The target was a YdhG-like domain-containing protein. Its binding site spanned several strands, the neighbouring loops and a helical proline, mixing aromatic side chains with polar groups available for hydrogen bonding.

Target sequence: MQVNPLTIDAYIAGCPAAVQPLLQKIRETIRQAAPEAQEKISYGMPTFYLHGNLVHFAAHKKHIGFYPAPSGIEAYSEALAPYETSKGAVQFPLEQPIPFDLIREITLFRVGENQAKAAAKKKK

The starting design, a helical minibinder of 76 residues: SKADLYIKATERMVLLASYADVDEPDAVEQRYQNINRYLAQNPGLSYEQIKAYLDAEMKIVDARLAILMARHAARQ

Modelled complex:
Amino acid sequence: MQVNPLTIDAYIAGCPAAVQPLLQKIRETIRQAAPEAQEKISYGMPTFYLHGNLVHFAAHKKHIGFYPAPSGIEAYSEALAPYETSKGAVQFPLEQPIPFDLIREITLFRVGENQAKAAAKKKK
Amino acid sequence: SKADLYIKATERMVLLASYADVDEPDAVEQRYQNINRYLAQNPGLSYEQIKAYLDAEMKIVDARLAILMARHAARQ
């Protein structure tokens, strides 16, 4: 059975105690980069929403999954080269320092994208 | 593991949603909720049963993903 948390607080509280401070720091890093974004849960994961889904993150057994959409992965492909990536996801191993500055930069990029798309949609 | 199957299926749905328009992600999130509900209602399923179920669901997701990725590439 899969428990689907209703809030990011509930999600973090259900994770192993040892990773909870790390998850709070990831959350705060994203919040500071996207202060107008709404926090929510989508796909069972912490999600930031700003004119659409912005980024997601999740704690997995050996890594943090970060999901900044394909455009975020493509835009930061050089900086993300040390990590395992797929079209819309990157893995940050828990055995290594989490790259908080990179998370912030990618989030700022995604904020700009969502704001631009929202502005363009209003002019249609 | 069962968890790995679930995580990989979830990531494929998140990828599909990122190619959908802002107004269209609801269908993908509804598919996630339906899958989550089914698994919650059937906690005794084996690894093989969960894999077969998720593989069938992901055929639909992957087909839609291929269409949206091709559309996205055409707009470049």
């Amino acid at each position: 059975m899969q428990v689907n948390p209703l809030t990011i607080d509930a999600y973090i509280a259900g994770c192993p105690a040892a990773v909870q401070p790390l998850l709070q720091k990831i959350r705060e890093t994203i919040r500071q980069a996207a202060p107008e974004a709404q926090e929510k849960i989508s796909y069972g994961m912490p999600t930031f929403y700003l004119h659409g889904n912005l980024v997601h993150f999740a704690a997995h057994k050996k890594h943090i999954g970060f999901y900044p959409a394909p455009s975020g992965i493509e835009a930061y492909s050089e900086a993300l080269a040390p990590y395992e990536t797929s079209k819309g996801a990157v893995q940050f191993p828990l055995e290594q320092p989490i790259p908080f500055d990179l998370i912030r930069e990618i989030t700022l990029f995604r904020v700009g994208e969502n704001q631009a798309k929202a502005a363009a949609k209003k002019k249609k | 593991s069962k968890a790995d199957l679930y995580i990989k299926a979830t990531e494929r749905m998140v990828l599909l949603a990122s190619y959908a328009d802002v107004d269209e992600p609801d269908a993908v999130e509804q598919r996630y909720q339906n899958i989550n509900r089914y698994l919650a209602q059937n906690p005794g399923l084996s690894y093989e049963q969960i894999k077969a179920y998720l593989d069938a669901e992901m055929k639909i997701v992957d087909a839609r993903l291929a269409i949206l990725m091709a559309r996205h590439a055409a707009r470049q």

All structures were computed, and every effect on binding was judged from a structure prediction model's assessment of the interface, not measured.

At the start, the binder's first helix set I7 against target H60, E11 against Y67, V14 against Y43, and L15 and Y19 against P70 and K87. Its second helix gathered V28, E29 and Y32 around target Y43, with V22 on target G52. From the third helix, M69 reached target K87.

The first design made the change A40->L in helix 2, and predicted affinity rose. Alanine had only grazed target M1, and leucine made a similarly faint contact with target V3. A longer nonpolar side chain may suit the target's N-terminal segment, though such light contacts explained little. This became the working design.

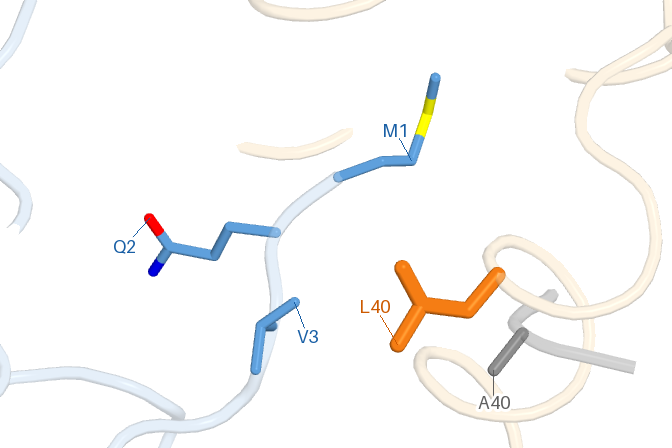
Binder change A40->L beside target M1, Q2 and V3, with the old side chain in gray, the new one in orange and target residues in blue. Each close-up shows one of several predicted models, with close polar atoms joined by dashes; the text counts only contacts that most of the models share.

With E29->Y, also in helix 2, predicted affinity fell. Glutamate had rested against target S42 and Y43 and hydrogen-bonded to S42; tyrosine kept the packing but not that bond. Binder Y32 also gained a hydrogen bond to target N4 and lost its packing against G44. The ring was probably a poor substitute for a carboxylate beside the serine, and E29 stayed.

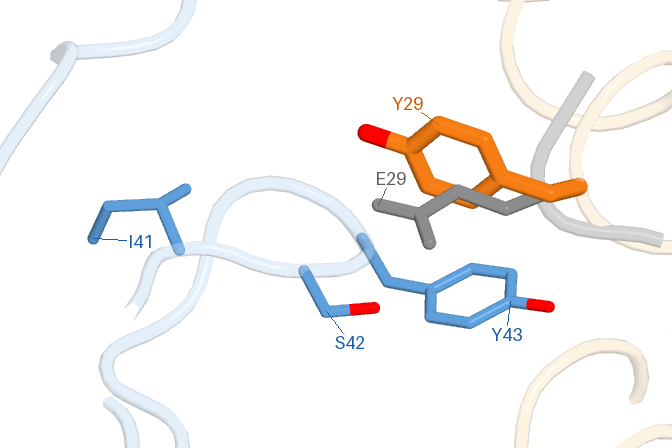
Binder change E29->Y with target I41, S42 and Y43.

L40->Q left predicted affinity about the same. Glutamine brushed target Q2, V3 and N4, where leucine had brushed only V3. This peripheral position apparently accepted a polar side chain of similar size, and the working design kept leucine.

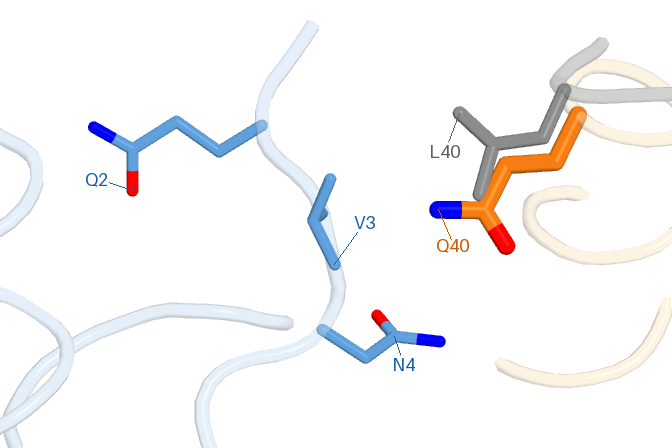
Binder change L40->Q near target Q2, V3 and N4.

Predicted affinity fell sharply with E29->W. Like tyrosine, tryptophan lay against target S42 and Y43 without the hydrogen bond to S42, and binder Y32 again traded packing on target G44 for a bond to N4. A new contact between binder A17 and target Y43 did not compensate. Both aromatic replacements were set aside, and together they suggested that this spot needed a slim hydrogen-bond acceptor more than added surface.

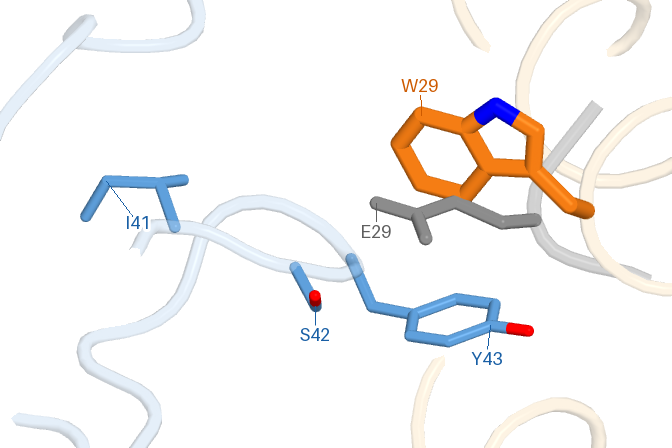
Binder change E29->W alongside target I41, S42 and Y43.

In helix 1, L15->W lowered predicted affinity. Leucine had touched both P70 and K87 of the target, whereas tryptophan held only K87. Binder Y19 also left P70, and the hydrogen bonds from binder E29 to target S42 and from binder Y32 to the target G44 backbone disappeared, although E29 gained one to the Y43 backbone. The bulky indole seemed to disturb the seating of both helices, so L15 was retained.

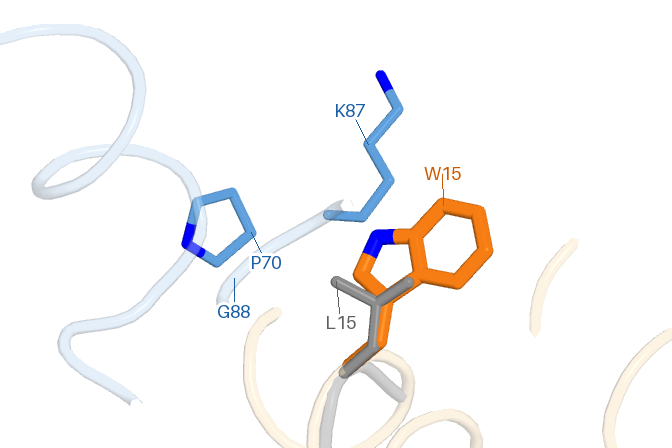
Binder change L15->W with target P70, K87 and G88.

The next design carried Q33->E in helix 2, and its predicted affinity rose. Glutamine had hydrogen-bonded to target N4, while glutamate had no stable partner. Binder Y32 now bonded to N4 instead, giving up its packing on target G44, and binder L40 settled against target M1. The benefit may have come from this rearrangement, but the Y32 bond alone was no guarantee, since it had also appeared with both aromatics at position 29. E33 joined L40 in the working design.

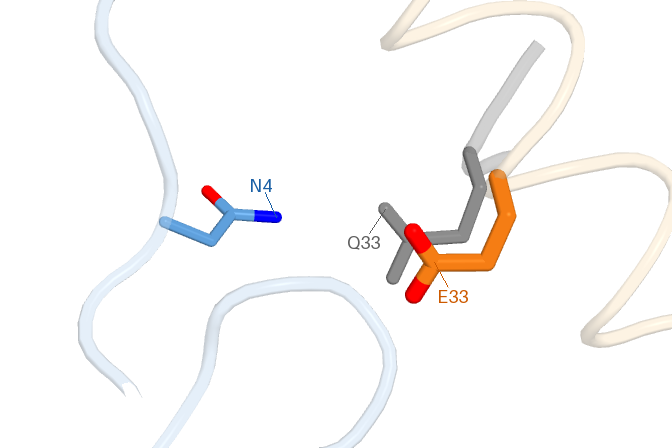
Binder change Q33->E next to target N4.

Y6->L, in helix 1, made little difference to predicted affinity. Both side chains lay against target M1, which suggested that the flexible methionine could use either an aromatic or an aliphatic surface. Y6 remained.

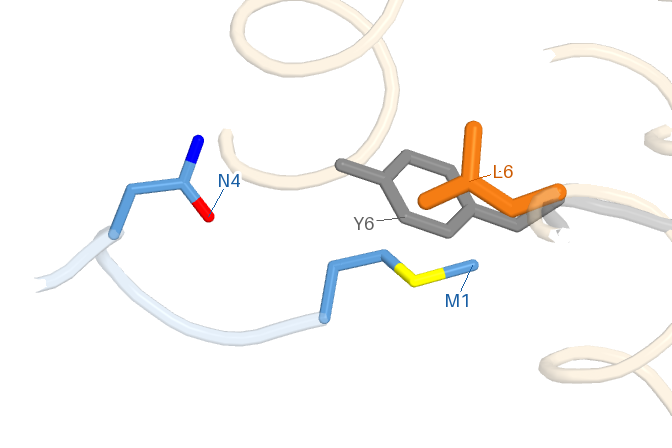
Binder change Y6->L near target M1 and N4.

A steep fall in predicted affinity followed Y32->L in helix 2. Tyrosine had packed against target Y43 while hydrogen-bonding to N4 and the backbone of G44. Leucine still met Y43, but its side chain could make neither bond. Binder E29 also lost its backbone hydrogen bond to target Y43, and binder L40 came away from target M1. A rigid ring tipped with a hydroxyl probably helped tie these two parts of the target to the binder, and Y32 was kept.

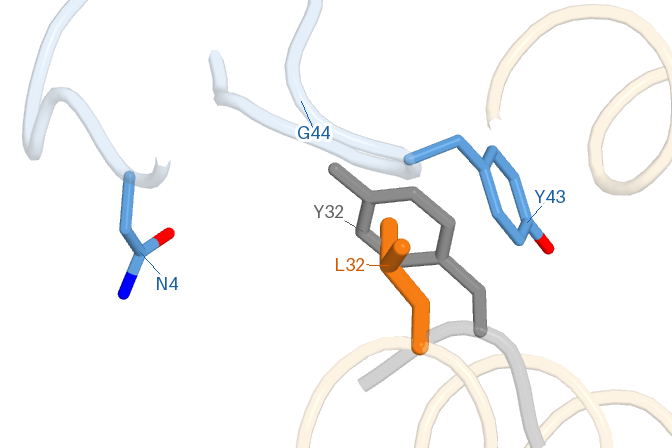
Binder change Y32->L among target N4, Y43 and G44.

P25->E, early in helix 2, raised predicted affinity. Proline had made only glancing contact with target Y43. Glutamate reached the target loop at G52 and N53, packing against both and hydrogen-bonding to the N53 backbone, while binder V22 also closed onto G52. The longer, polar side chain plausibly helped by engaging a loop that proline could not reach. The working design now held E25, E33 and L40.

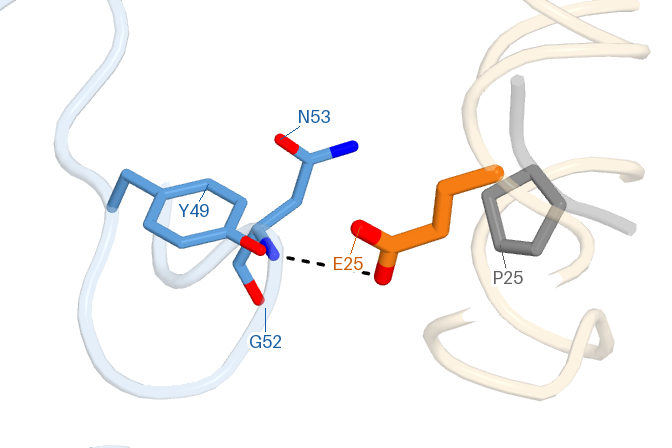
Binder change P25->E with target Y49, G52 and N53.

Predicted affinity held roughly level with E25->Y. Tyrosine preserved the contacts with target G52 and N53, including the backbone hydrogen bond, and added Y49. Elsewhere, binder A17 met target Y43, but binder V22 left G52 and binder E29 lost both its bond and its packing with S42. Gains and losses may have cancelled, and E25 stayed.

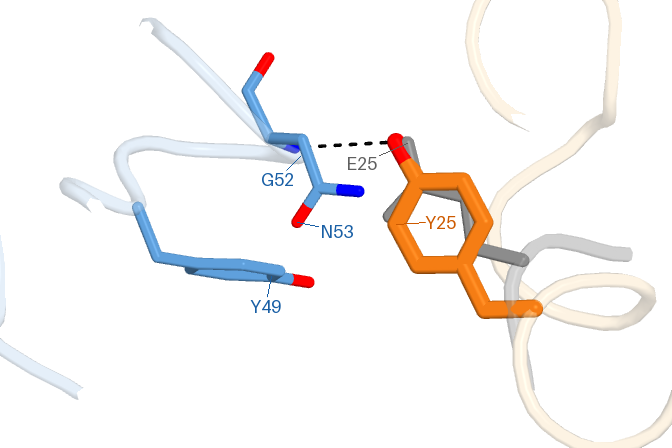
Binder change E25->Y beside target Y49, G52 and N53.

When L39->E was made in helix 2, predicted affinity fell. Leucine had packed against target M1, and glutamate found no lasting contact, as might be expected of a charge offered to a nonpolar side chain. Farther away, binder V22 and E25 lost their packing on the target's G52 and N53 loop. New contacts with target Y43 from binder M13, A17 and Y32 did not make up the difference, and the change was dropped.

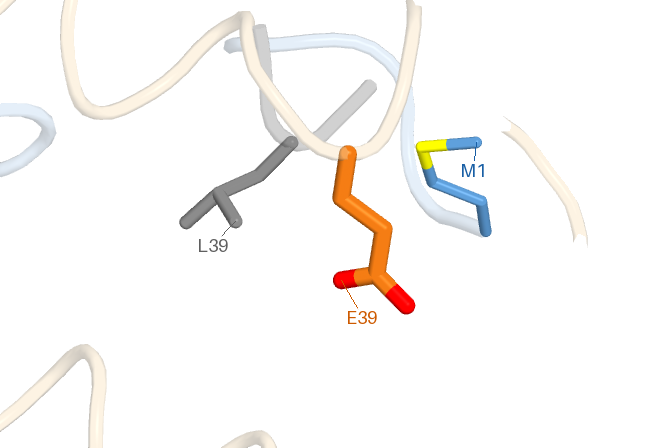
Binder change L39->E next to target M1.

The design with I50->Y, in helix 3, had essentially unchanged predicted affinity. Either residue only skimmed target M1, so the larger ring apparently added no useful surface. Binder M13 gained contact with target Y43 as binder L40 lost contact with target V3. I50 was retained.

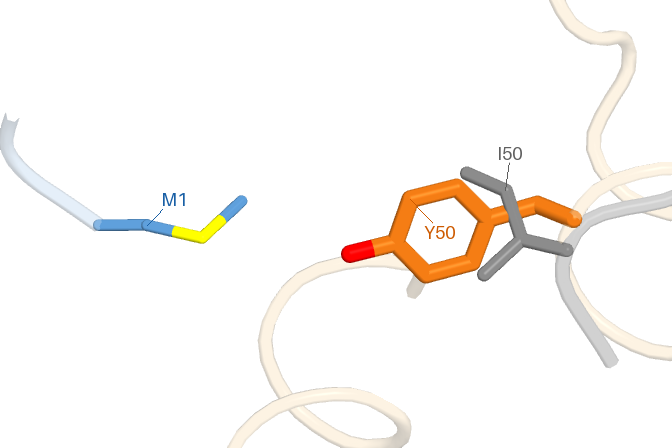
Binder change I50->Y near target M1.

L15->S brought a large fall in predicted affinity. Leucine had fitted against target P70 and K87, but serine scarcely reached K87 and G88, and binder S18 lost its contact with target A69. A proline ring and the hydrocarbon stem of a lysine both offer nonpolar surface, which serine is too small and polar to cover. Taken with the tryptophan result, this pointed to a need for a medium-sized hydrophobic residue, and leucine stayed.

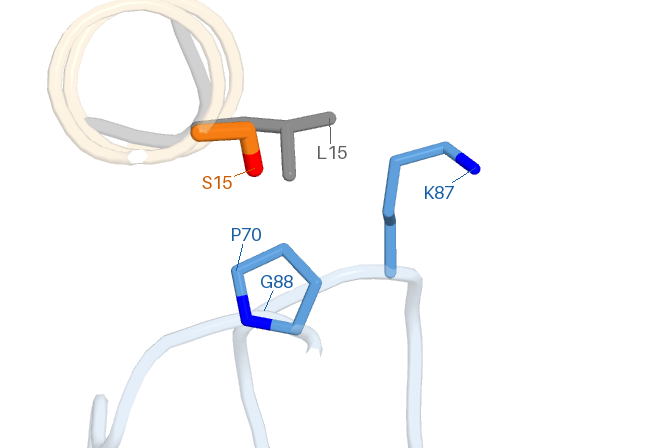
Binder change L15->S alongside target P70, K87 and G88.

After V28->Y in helix 2, predicted affinity was about the same. Valine had sat against target Y43, while tyrosine, despite its size, only grazed it. New contacts from binder M13 to target Y43 and from binder V22 to target H51 may have offset the looser fit. The change was not carried forward.

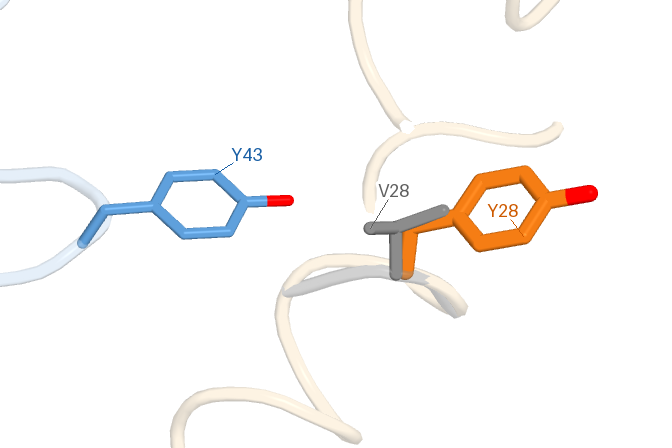
Binder change V28->Y beside target Y43.

V28->F likewise left predicted affinity steady. Phenylalanine also made little contact with target Y43, which picked up binder M13 and A17. Binder E25 gained a hydrogen bond to target Y49, although it and V22 lost their packing on the target's G52 and N53 loop. Position 28 seemed to tolerate aromatic rings without profiting from them, and valine remained.

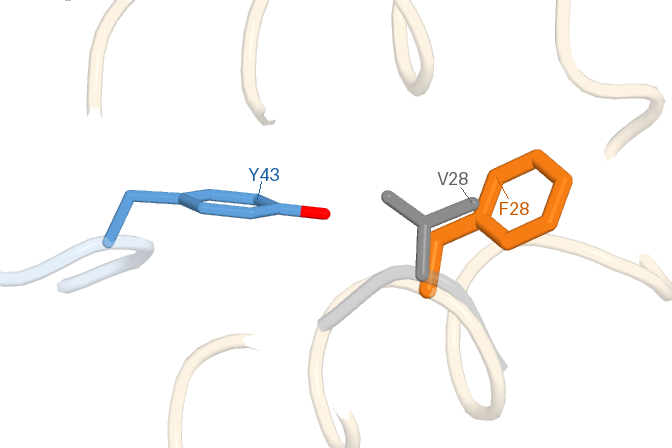
Binder change V28->F with target Y43.

With V14->S in helix 1, predicted affinity fell a long way. Serine still touched target Y43, as valine had, and binder A17 gained a contact there. The losses lay elsewhere: binder L15 and S18 came off target P70, and binder E29 lost its backbone hydrogen bond to Y43. Valine's branched, nonpolar side chain may have seated the helix in a way that a small hydroxyl-bearing one could not. V14 was kept.

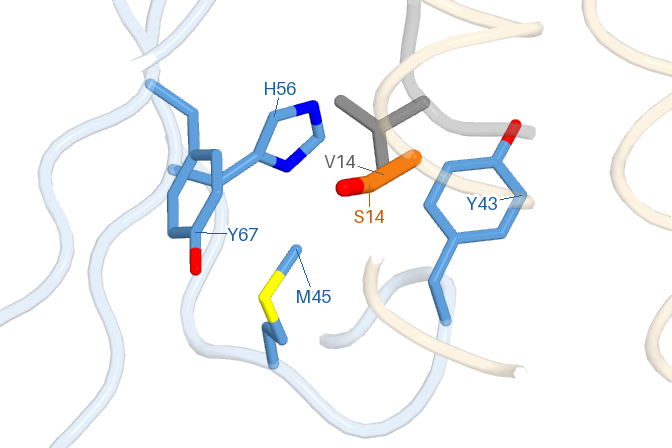
Binder change V14->S among target Y43, M45, H56 and Y67.

Predicted affinity hardly moved with K2->R at the start of helix 1. Lysine had lightly touched target M1, and arginine made no consistent contact. The swap conserved charge at the fringe of the interface, which probably explained the flat result, and it was not adopted.

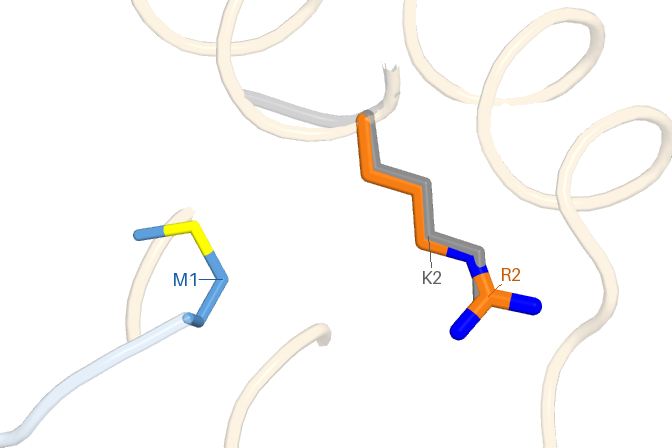
Binder change K2->R near target M1.

L40->Q, now made with E25 and E33 present, again produced no clear shift in predicted affinity. By this stage leucine packed against target Q2 and V3, and glutamine held on to V3 alone. Since glutamine matched leucine in both settings and alanine had fared worse, reach may have mattered more here than hydrophobicity. L40 stayed.

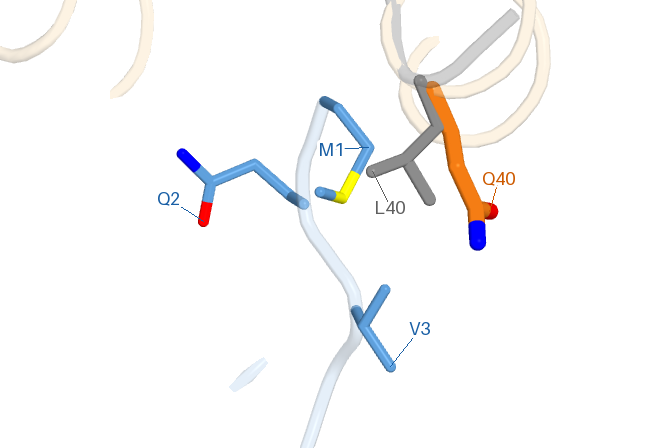
Binder change L40->Q with target M1, Q2 and V3.

R64->L, in helix 3, left predicted affinity much as it was. Neither residue kept up any contact with the target, so removing the charge presumably had little to act on. The working design kept R64.

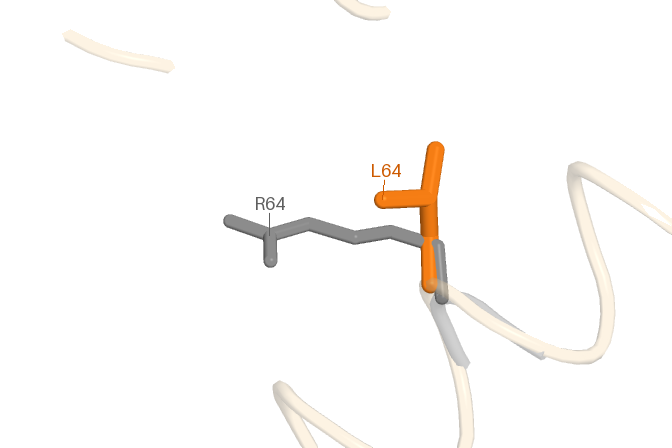
Binder change R64->L, with no target residue close enough to be drawn.

The best design overall was the working design carrying P25->E + Q33->E + A40->L. Its predicted affinity was far above that of the start, and its interface was modelled with confidence.

Final sequence: SKADLYIKATERMVLLASYADVDEEDAVEQRYENINRYLLQNPGLSYEQIKAYLDAEMKIVDARLAILMARHAARQ

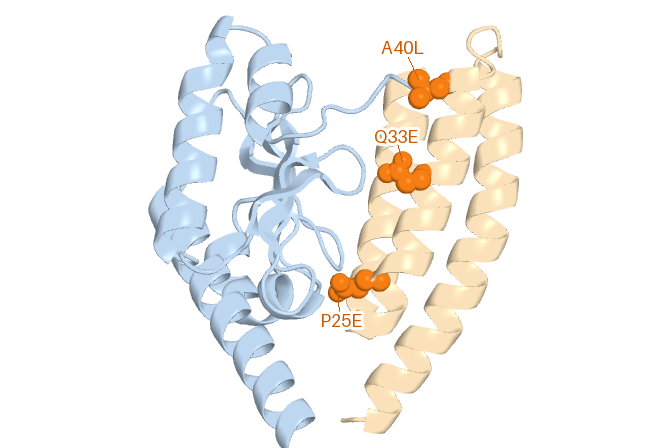
The whole final complex, with the target in pale blue, the binder in pale orange and the side chains that differ from the start as orange spheres.

The predictions favored a binder that combined close nonpolar packing from helix 1 with hydrogen bonds from helix 2. On helix 1, that meant a compact hydrophobic residue like V14 against target Y43 and a medium-sized one like L15 against target P70 and K87. On helix 2, it meant E29 bonding to target S42, and Y32 lying on target Y43 while bonding to N4 and the G44 backbone. Binder I7, E11, Y19 and M69 also contacted the target in both the starting and final designs, but were never varied.

Around that core, the predictions favored a residue at binder position 25 able to reach and bond to the target N53 backbone, as glutamate and tyrosine did. They also preferred glutamate over glutamine at 33, a nonpolar residue at 39 facing target M1, and something longer than alanine at 40. The replacements tried at binder positions 2, 6, 28, 50 and 64 made little difference. For predicted affinity, the choices to avoid were serine at 14 or 15, tryptophan at 15, large aromatics at 29, leucine at 32 and glutamate at 39.